# Side-chain substitutions in a minibinder against an abortive infection protein-like domain

The target is the abortive infection protein-like C-terminal domain-containing protein from Alphaproteobacteria.

Target sequence: MSLEDTVKRLGLSGVDTEIRRALSQVETDPHAAAQYAANVLEATLKAYLEKKKETFNSNDTLSDLWKTASGLIGLRPVDWDNKDLKKIASGLNNIVDGIMHLRNKKSTAHGRSEEEIRNFVIKPRHARLAIHSAHTVSAYILELM

Starting binder: MSEREIRRILSEPVEKKVEEVERLIKKGEATPEALERVAEEARKEFRKITSNEALVIVAMLMLSIAVRRLLSQ

Folding the sequences together gives this model.
Amino acid sequence: MSLEDTVKRLGLSGVDTEIRRALSQVETDPHAAAQYAANVLEATLKAYLEKKKETFNSNDTLSDLWKTASGLIGLRPVDWDNKDLKKIASGLNNIVDGIMHLRNKKSTAHGRSEEEIRNFVIKPRHARLAIHSAHTVSAYILELM
Amino acid sequence: MSEREIRRILSEPVEKKVEEVERLIKKGEATPEALERVAEEARKEFRKITSNEALVIVAMLMLSIAVRRLLSQ
């Protein structure tokens, strides 16, 4: 049995425990579960920027953090020459942007119906996708530290 | 979540657990059971430092990545 297979089979139980806790909330509170996904990504970006000695404010939005970090990492579409890699980078940026908006608790705009506000409600499957996406992006970024 | 909180949990506490695993590897004692104990201990320690669930998972991810690298050497 290879060393890599041993590590995979062992997995760090703490990581699995925290992921399972987040996923257990998707049925009862999909919005809170999606908020967790955004929080993981935000914590990852702050950890990355701290390691790179970049300045950020405690009030910086996830968008602010992503703009700074993605430029440093080289994950913006403009950072790549290959057309297919640009598509991958563009998709990644859309995923991050979508996670930001899922957490968004912006106040109701004047004139909007309650039904229009409820159109921002997500289903469990959406929250699960957001959690897995945030974990994948975060693991990639943390491996670059 | 503040810059100070991130520094507090992600640099020193994570680093100390990585060093503990490194010592186990050097002694030939990095068994599956030993690594699981370190991971569970780390998770409990991180939760004492912060109630922020996202920060705990980031710290655990960093530990997991570092352990994988040590075991790949």

Plausible as they may look, all the structures and binding effects below are computed predictions, and none has been measured.

1. The first substitution is E3Q, in helix 1 of the binder. E3 rests against target F56 and sits near the like charge of target E50. Against the baseline, which for now is the starting design, the variant ties on predicted affinity. Q3 keeps the F56 contact and removes the charge pairing, while binder E53 and L71 lose touch with target Y36 and L3, respectively. Any repulsion from E50 seems to cost little, and the baseline keeps E3.

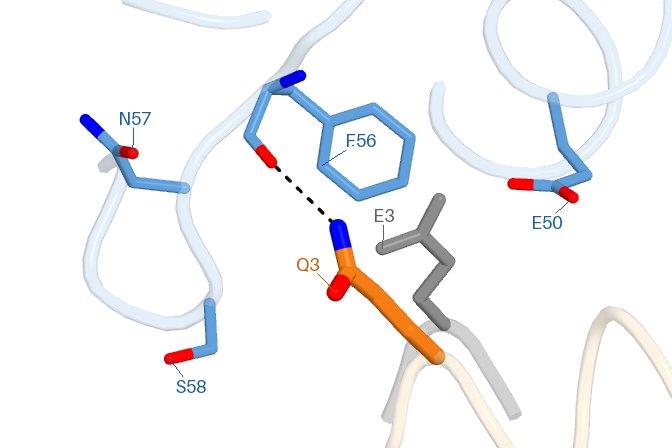
Close-up of E3Q near target E50 and F56, with the old side chain in gray, the new one in orange and target residues in blue. The close-ups each come from a single predicted structure, whose polar contacts are dashed; the text counts only contacts that most of the models share.

2. R7L changes a helix 1 arginine that lies against target E50 and forms a salt bridge with it. Predicted binding deteriorates. L7 contacts target K46 and A47 instead, and its neighbors shift: binder E3 trades target F56 for a salt bridge with K46, and binder I6 loses K46. Leucine cannot pair with a carboxylate, so the missing bridge to E50 is the likely cost. R7 stays.

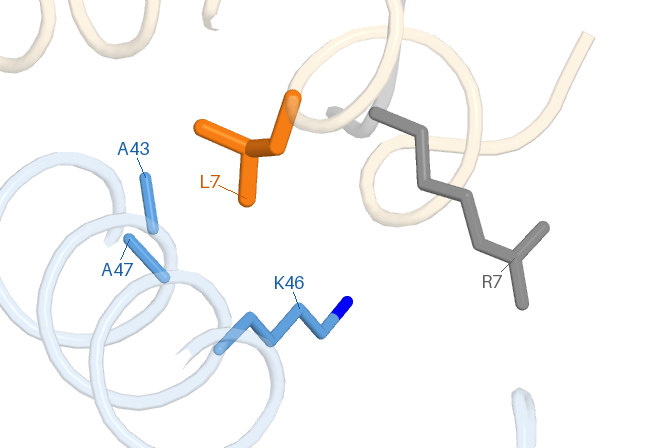
R7L beside target A43, K46 and A47, with the old binder overlaid on the new pose.

3. L63N is in helix 3, where the leucine sits against target L12. Predicted affinity goes sharply down. The variant cannot be placed reliably on the target, so there are no new contacts to interpret. A polar amide is probably a poor partner for a leucine, and asparagine also favors helices less. The substitution is dropped.

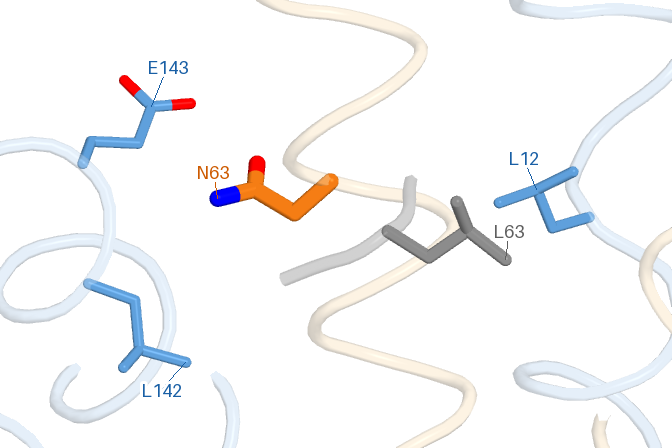
L63N overlaid on the earlier design's pose, with target L12, L142 and E143.

4. A54Q replaces a small helix 3 residue that nestles against target N39 and V40. The variant loses heavily to the baseline on predicted affinity, and its binding mode is uncertain. Alanine lets two helices approach closely, and my guess is that a glutamine has no room here. A54 is kept.

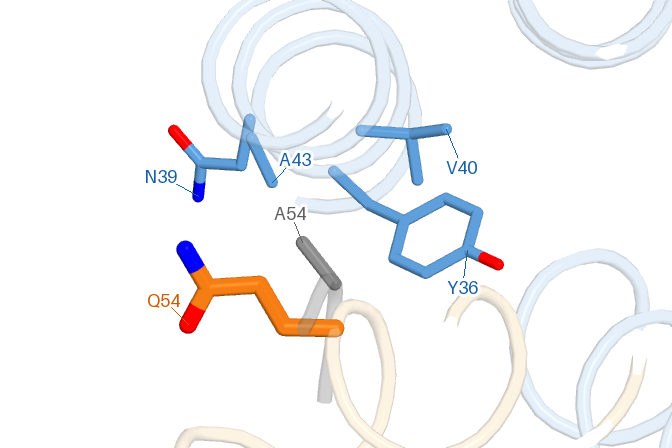
A54Q overlaid on the earlier design's pose, with target Y36, N39, V40 and A43.

5. M62A shortens a helix 3 methionine that touches target L142. Modelled binding gets worse, and no dependable pose emerges. Alanine is good for a helix but has little reach, so the likely problem is lost hydrophobic contact with L142. The baseline keeps M62.

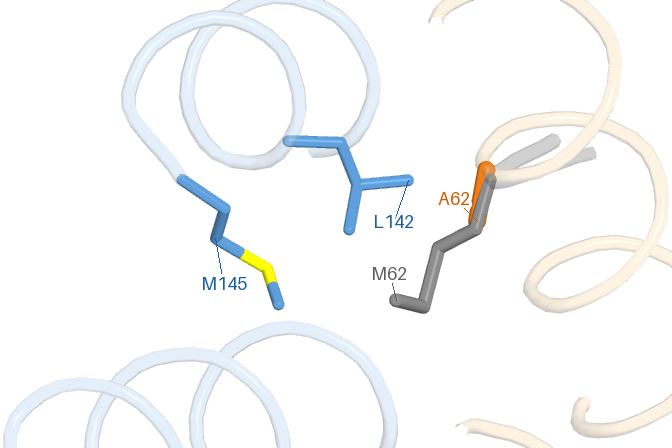
Close-up of M62A with target L142 and M145.

6. M60T, also in helix 3, changes the residue lying over target G14 and V15. Predicted affinity comes out flat. T60 touches the same residues, which suggests that this patch does not need methionine's length. Elsewhere, binder R43 loses its salt bridge to target E18, and binder E53 leaves target Y36 and sits near E18, with little net effect. M60 stays.

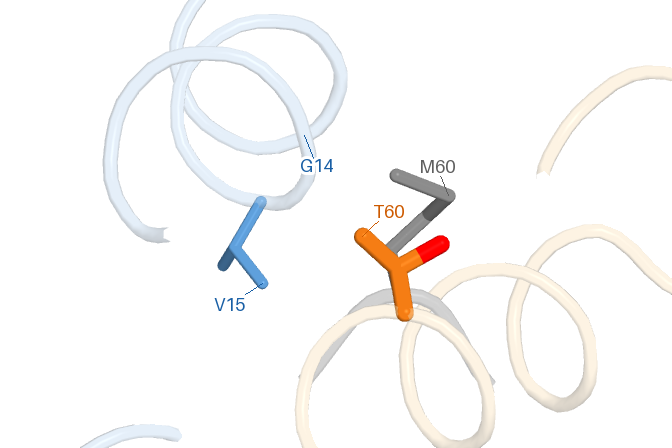
Close-up of M60T with target G14 and V15.

7. A54I returns to the alanine facing target N39 and V40, this time with a branched hydrophobic side chain. Against the baseline, the variant loses badly on predicted affinity and has no trustworthy pose. Polar glutamine and nonpolar isoleucine give the same result, so size looks like the common problem. A54 is retained.

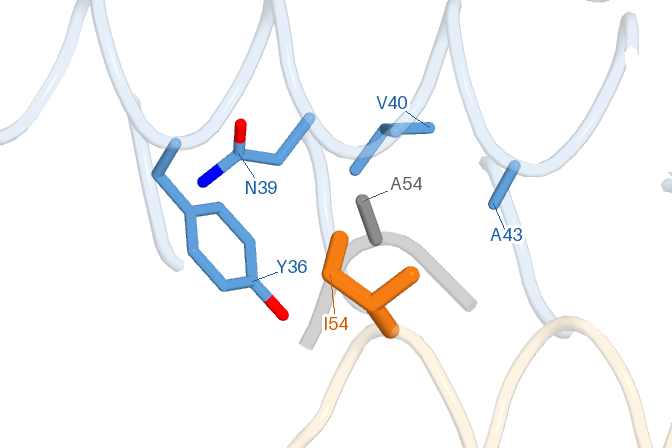
Close-up of A54I with target Y36, N39, V40 and A43.

8. I6E puts an acid in helix 1, where the isoleucine leans on target K46 and A47. Predicted binding deteriorates severely, and the binder's position becomes unclear. You might expect glutamate to pair with K46, but a lysine also has a long nonpolar stem, which isoleucine can cover. Losing that cover and bringing a charge up against A47 probably outweighs any pairing. I6 stays.

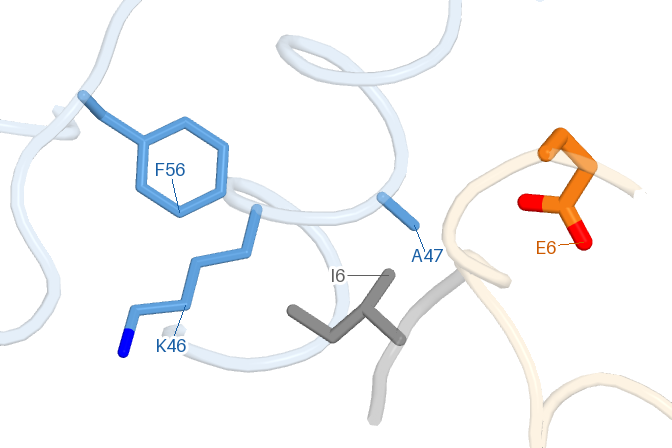
I6E overlaid on the earlier design's pose, with target K46, A47 and F56.

9. S64G removes the side chain of a helix 3 serine that contacts target L12. Computed affinity holds about level. G64 only grazes target G11, and several other contacts shuffle: binder P32 and L35 reach target M1 and T6, respectively, while binder I57 loses target V15. The serine side chain appears to contribute little, and the baseline is unchanged.

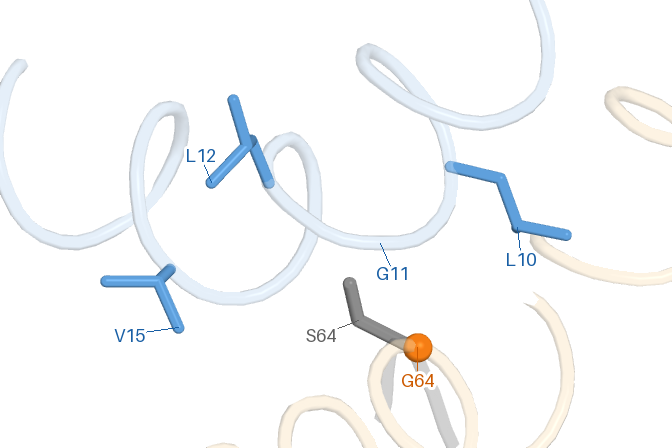
Close-up of S64G with target L10, G11, L12 and V15.

10. R47Y is in helix 2, where the arginine forms a salt bridge with target E18 but also sits near the positive charge of target R21. The variant ties with the baseline on predicted affinity. Y47 lies against E18 and hydrogen-bonds to both E18 and R21. This looks like an even trade, giving up an attraction along with a repulsion in return for neutral hydrogen bonds. R47 stays.

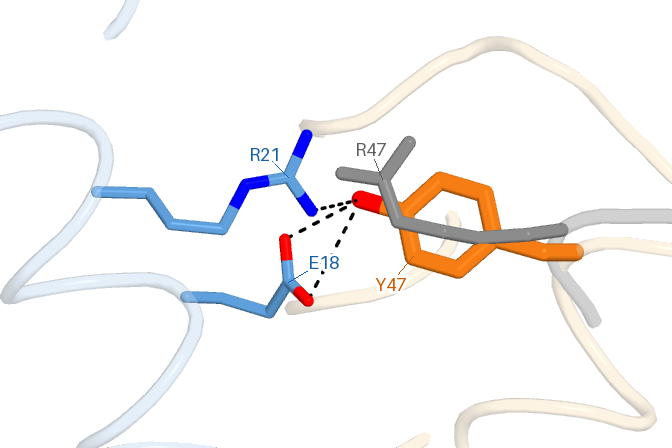
Close-up of R47Y with target E18 and R21.

11. E15D shortens a helix 1 glutamate that has no lasting contact with the target. Predicted binding improves greatly. D15 makes no lasting contact either. Elsewhere, binder S11 gains a hydrogen bond to target E50, while binder M1, L10 and V58 lose their contacts with target A43, A47 and L142, respectively. The contacts do not explain a gain this large, though a subtle change in how helix 1 sits is possible. E15D goes into the baseline.

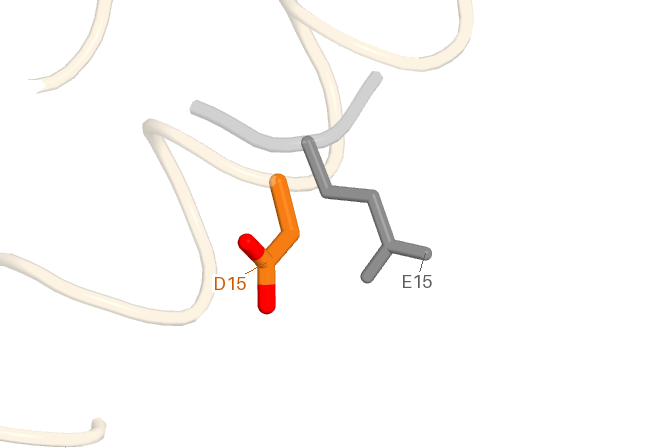
Close-up of E15D, with no target residue near enough to be drawn.

12. S11F replaces the helix 1 serine that now hydrogen-bonds to target E50. Predicted affinity goes up. F11 settles against target A47, E50, K51 and M145, although binder V58 loses target T44. Alanine, methionine and the stems of the charged residues together offer a largely nonpolar surface, and covering it with a ring is probably worth more than the serine's hydrogen bond. The baseline now carries E15D and S11F.

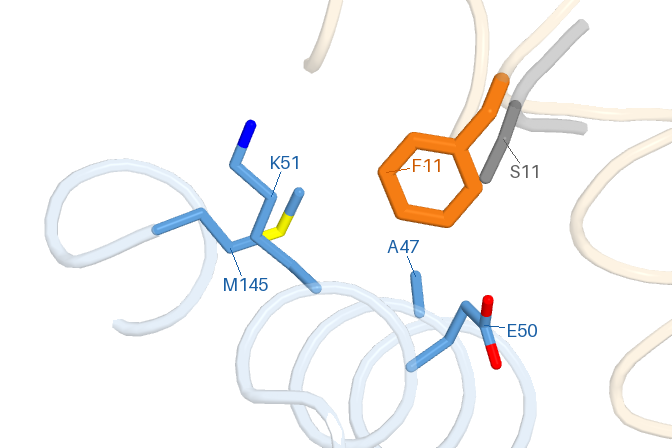
Close-up of S11F with target A47, E50, K51 and M145.

13. A39F enlarges a helix 2 alanine that, in the current baseline, just brushes target L10. The variant loses on predicted affinity. F39 does reach target V7, L10 and G11, and other new contacts appear, but binder M60 loses target G14 and binder R69 loses its salt bridge to target E143. The ring may be nudging helix 3 away from its preferred position, so added contact need not help. A39 is kept.

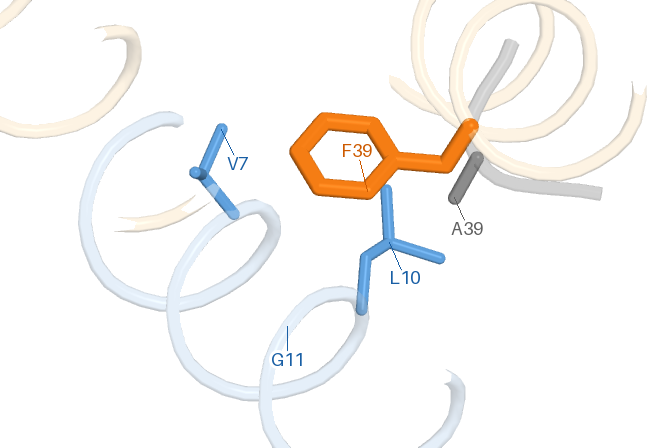
Close-up of A39F with target V7, L10 and G11.

14. S64P revisits the helix 3 serine, which by now makes only glancing contact with target G11 and V15. Predicted binding remains comparable, even though proline usually strains the middle of a helix. P64 touches target L10, and binder M60 and L63 pick up target G11 and L10, respectively. Meanwhile, binder I57 loses target Y36, and binder R69 loses its hold on target E143. These changes may roughly cancel, and as with glycine, the serine seems dispensable. The baseline keeps S64.

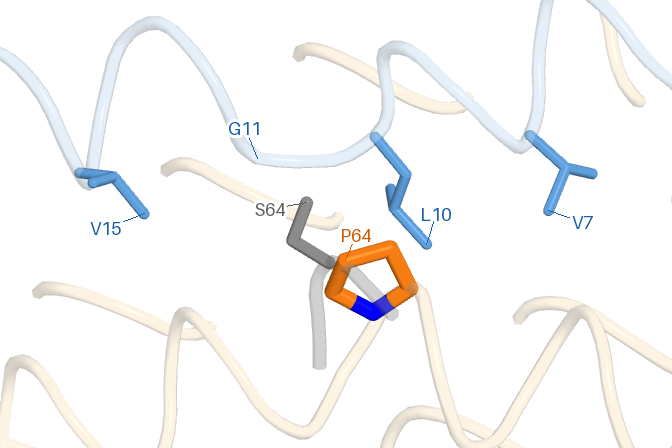
Close-up of S64P with target V7, L10, G11 and V15.

15. E53P sits at the beginning of helix 3, where the glutamate forms a salt bridge with target R21 and touches target Y36. Expected affinity moves up. P53 gives up the bridge but stays against Y36, and binder A54 now contacts that tyrosine too. Proline fits well in the first turn of a helix and pairs well with aromatic rings, so a firmer helix start and a closer fit are plausible reasons. E53P joins E15D and S11F in the baseline.

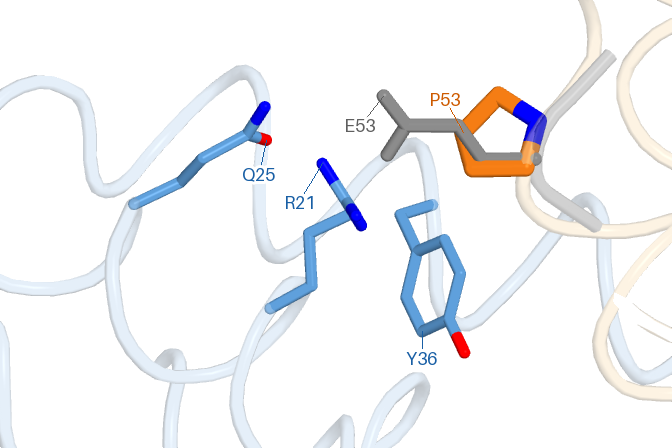
Close-up of E53P with target R21, Q25 and Y36.

16. E3K reverses the charge of the helix 1 glutamate near target E50, which in this baseline touches target F56 and hydrogen-bonds to its backbone. The variant ties on predicted affinity. K3 forms a salt bridge with E50, keeps the F56 contact and hydrogen-bonds to the backbone of target E54 instead. With glutamine and lysine each matching glutamate, charge seems to matter little here, perhaps because water screens it. E3 stays.

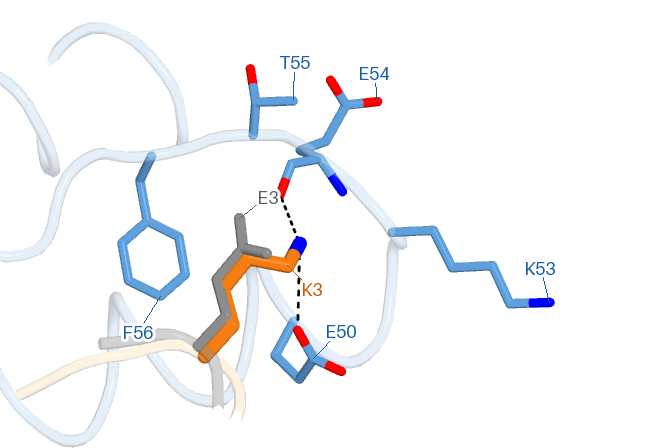
Close-up of E3K with target E50, E54 and F56.

17. L55F changes a helix 3 leucine that only skims target A43. Predicted binding deteriorates sharply, and the variant has no reliable placement. So light a contact does not explain the drop. The wider, more rigid ring may crowd the interface or disturb the binder's own packing. L55 is retained.

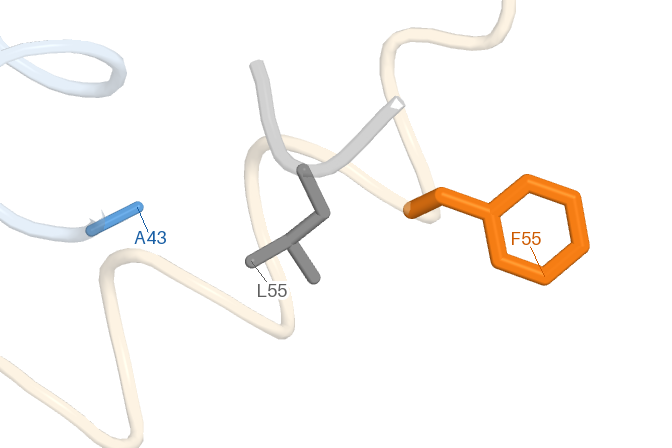
L55F overlaid on the earlier design's pose, with target A43.

18. P32L replaces a helix 2 proline that has no persistent target contact in the current baseline. Predicted affinity goes steeply down. L32 reaches target M1, T6 and R9, while binder R43, R47 and I57 lose their side-chain packing with target G14, R21 and Y36, respectively. The proline may help set the start of helix 2, or the leucine may tilt the binder, but the contacts do not settle which. P32 stays.

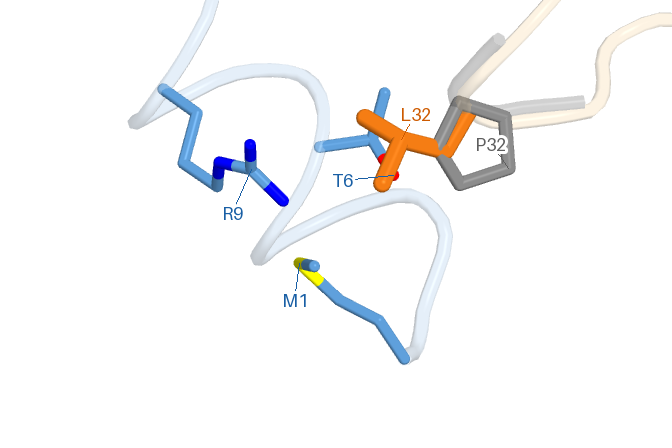
Close-up of P32L with target M1, T6 and R9.

The best design overall is the baseline from round 15, carrying S11F, E15D and E53P. It is predicted to bind far better than the starting design, and its interface is modelled with confidence.

Final binder: MSEREIRRILFEPVDKKVEEVERLIKKGEATPEALERVAEEARKEFRKITSNPALVIVAMLMLSIAVRRLLSQ

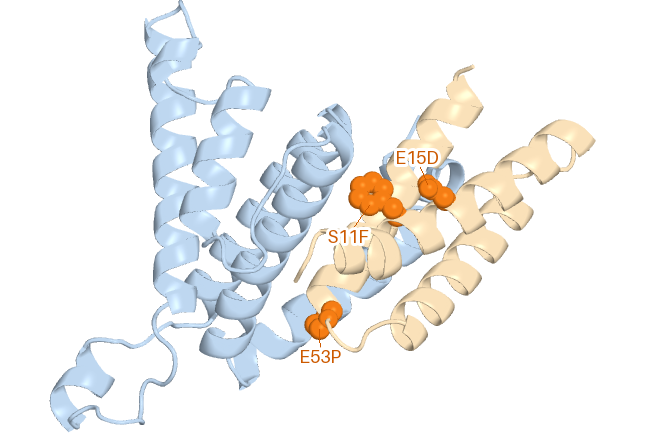
The whole final complex, with the target in pale blue, the binder in pale orange and the side chains that differ from the start as orange spheres.

So what does this target want? The predictions favor a mostly nonpolar face on binder helix 3, with proline at 53 against target Y36, a small alanine at 54 against Y36, N39 and V40, and methionine at 62 against L142. Binder V56, I57, V58, L61 and I65 fill out that face, although none was varied. On helix 1, they favor hydrophobic I6 against target K46, positive R7 paired with target E50, and aromatic F11 over target A47, E50, K51 and M145. Aspartate at binder position 15 is strongly favored for reasons that remain unclear.

Around this core, binder R43 and R47 pair with target E18, and binder R68 and R69 engage target E143, though tyrosine serves about as well at 47. Binder positions 3, 60 and 64 also tolerate the replacements tried, with no predicted gain.

The predictions argue against extra bulk at binder positions 39, 54 and 55, an acid at 6, losing the charge at 7, trimming 62 to alanine, and asparagine at 63. They also favor keeping P32. Like L55 and L63, it makes little or no target contact in the final model, yet replacing it carries a large predicted cost.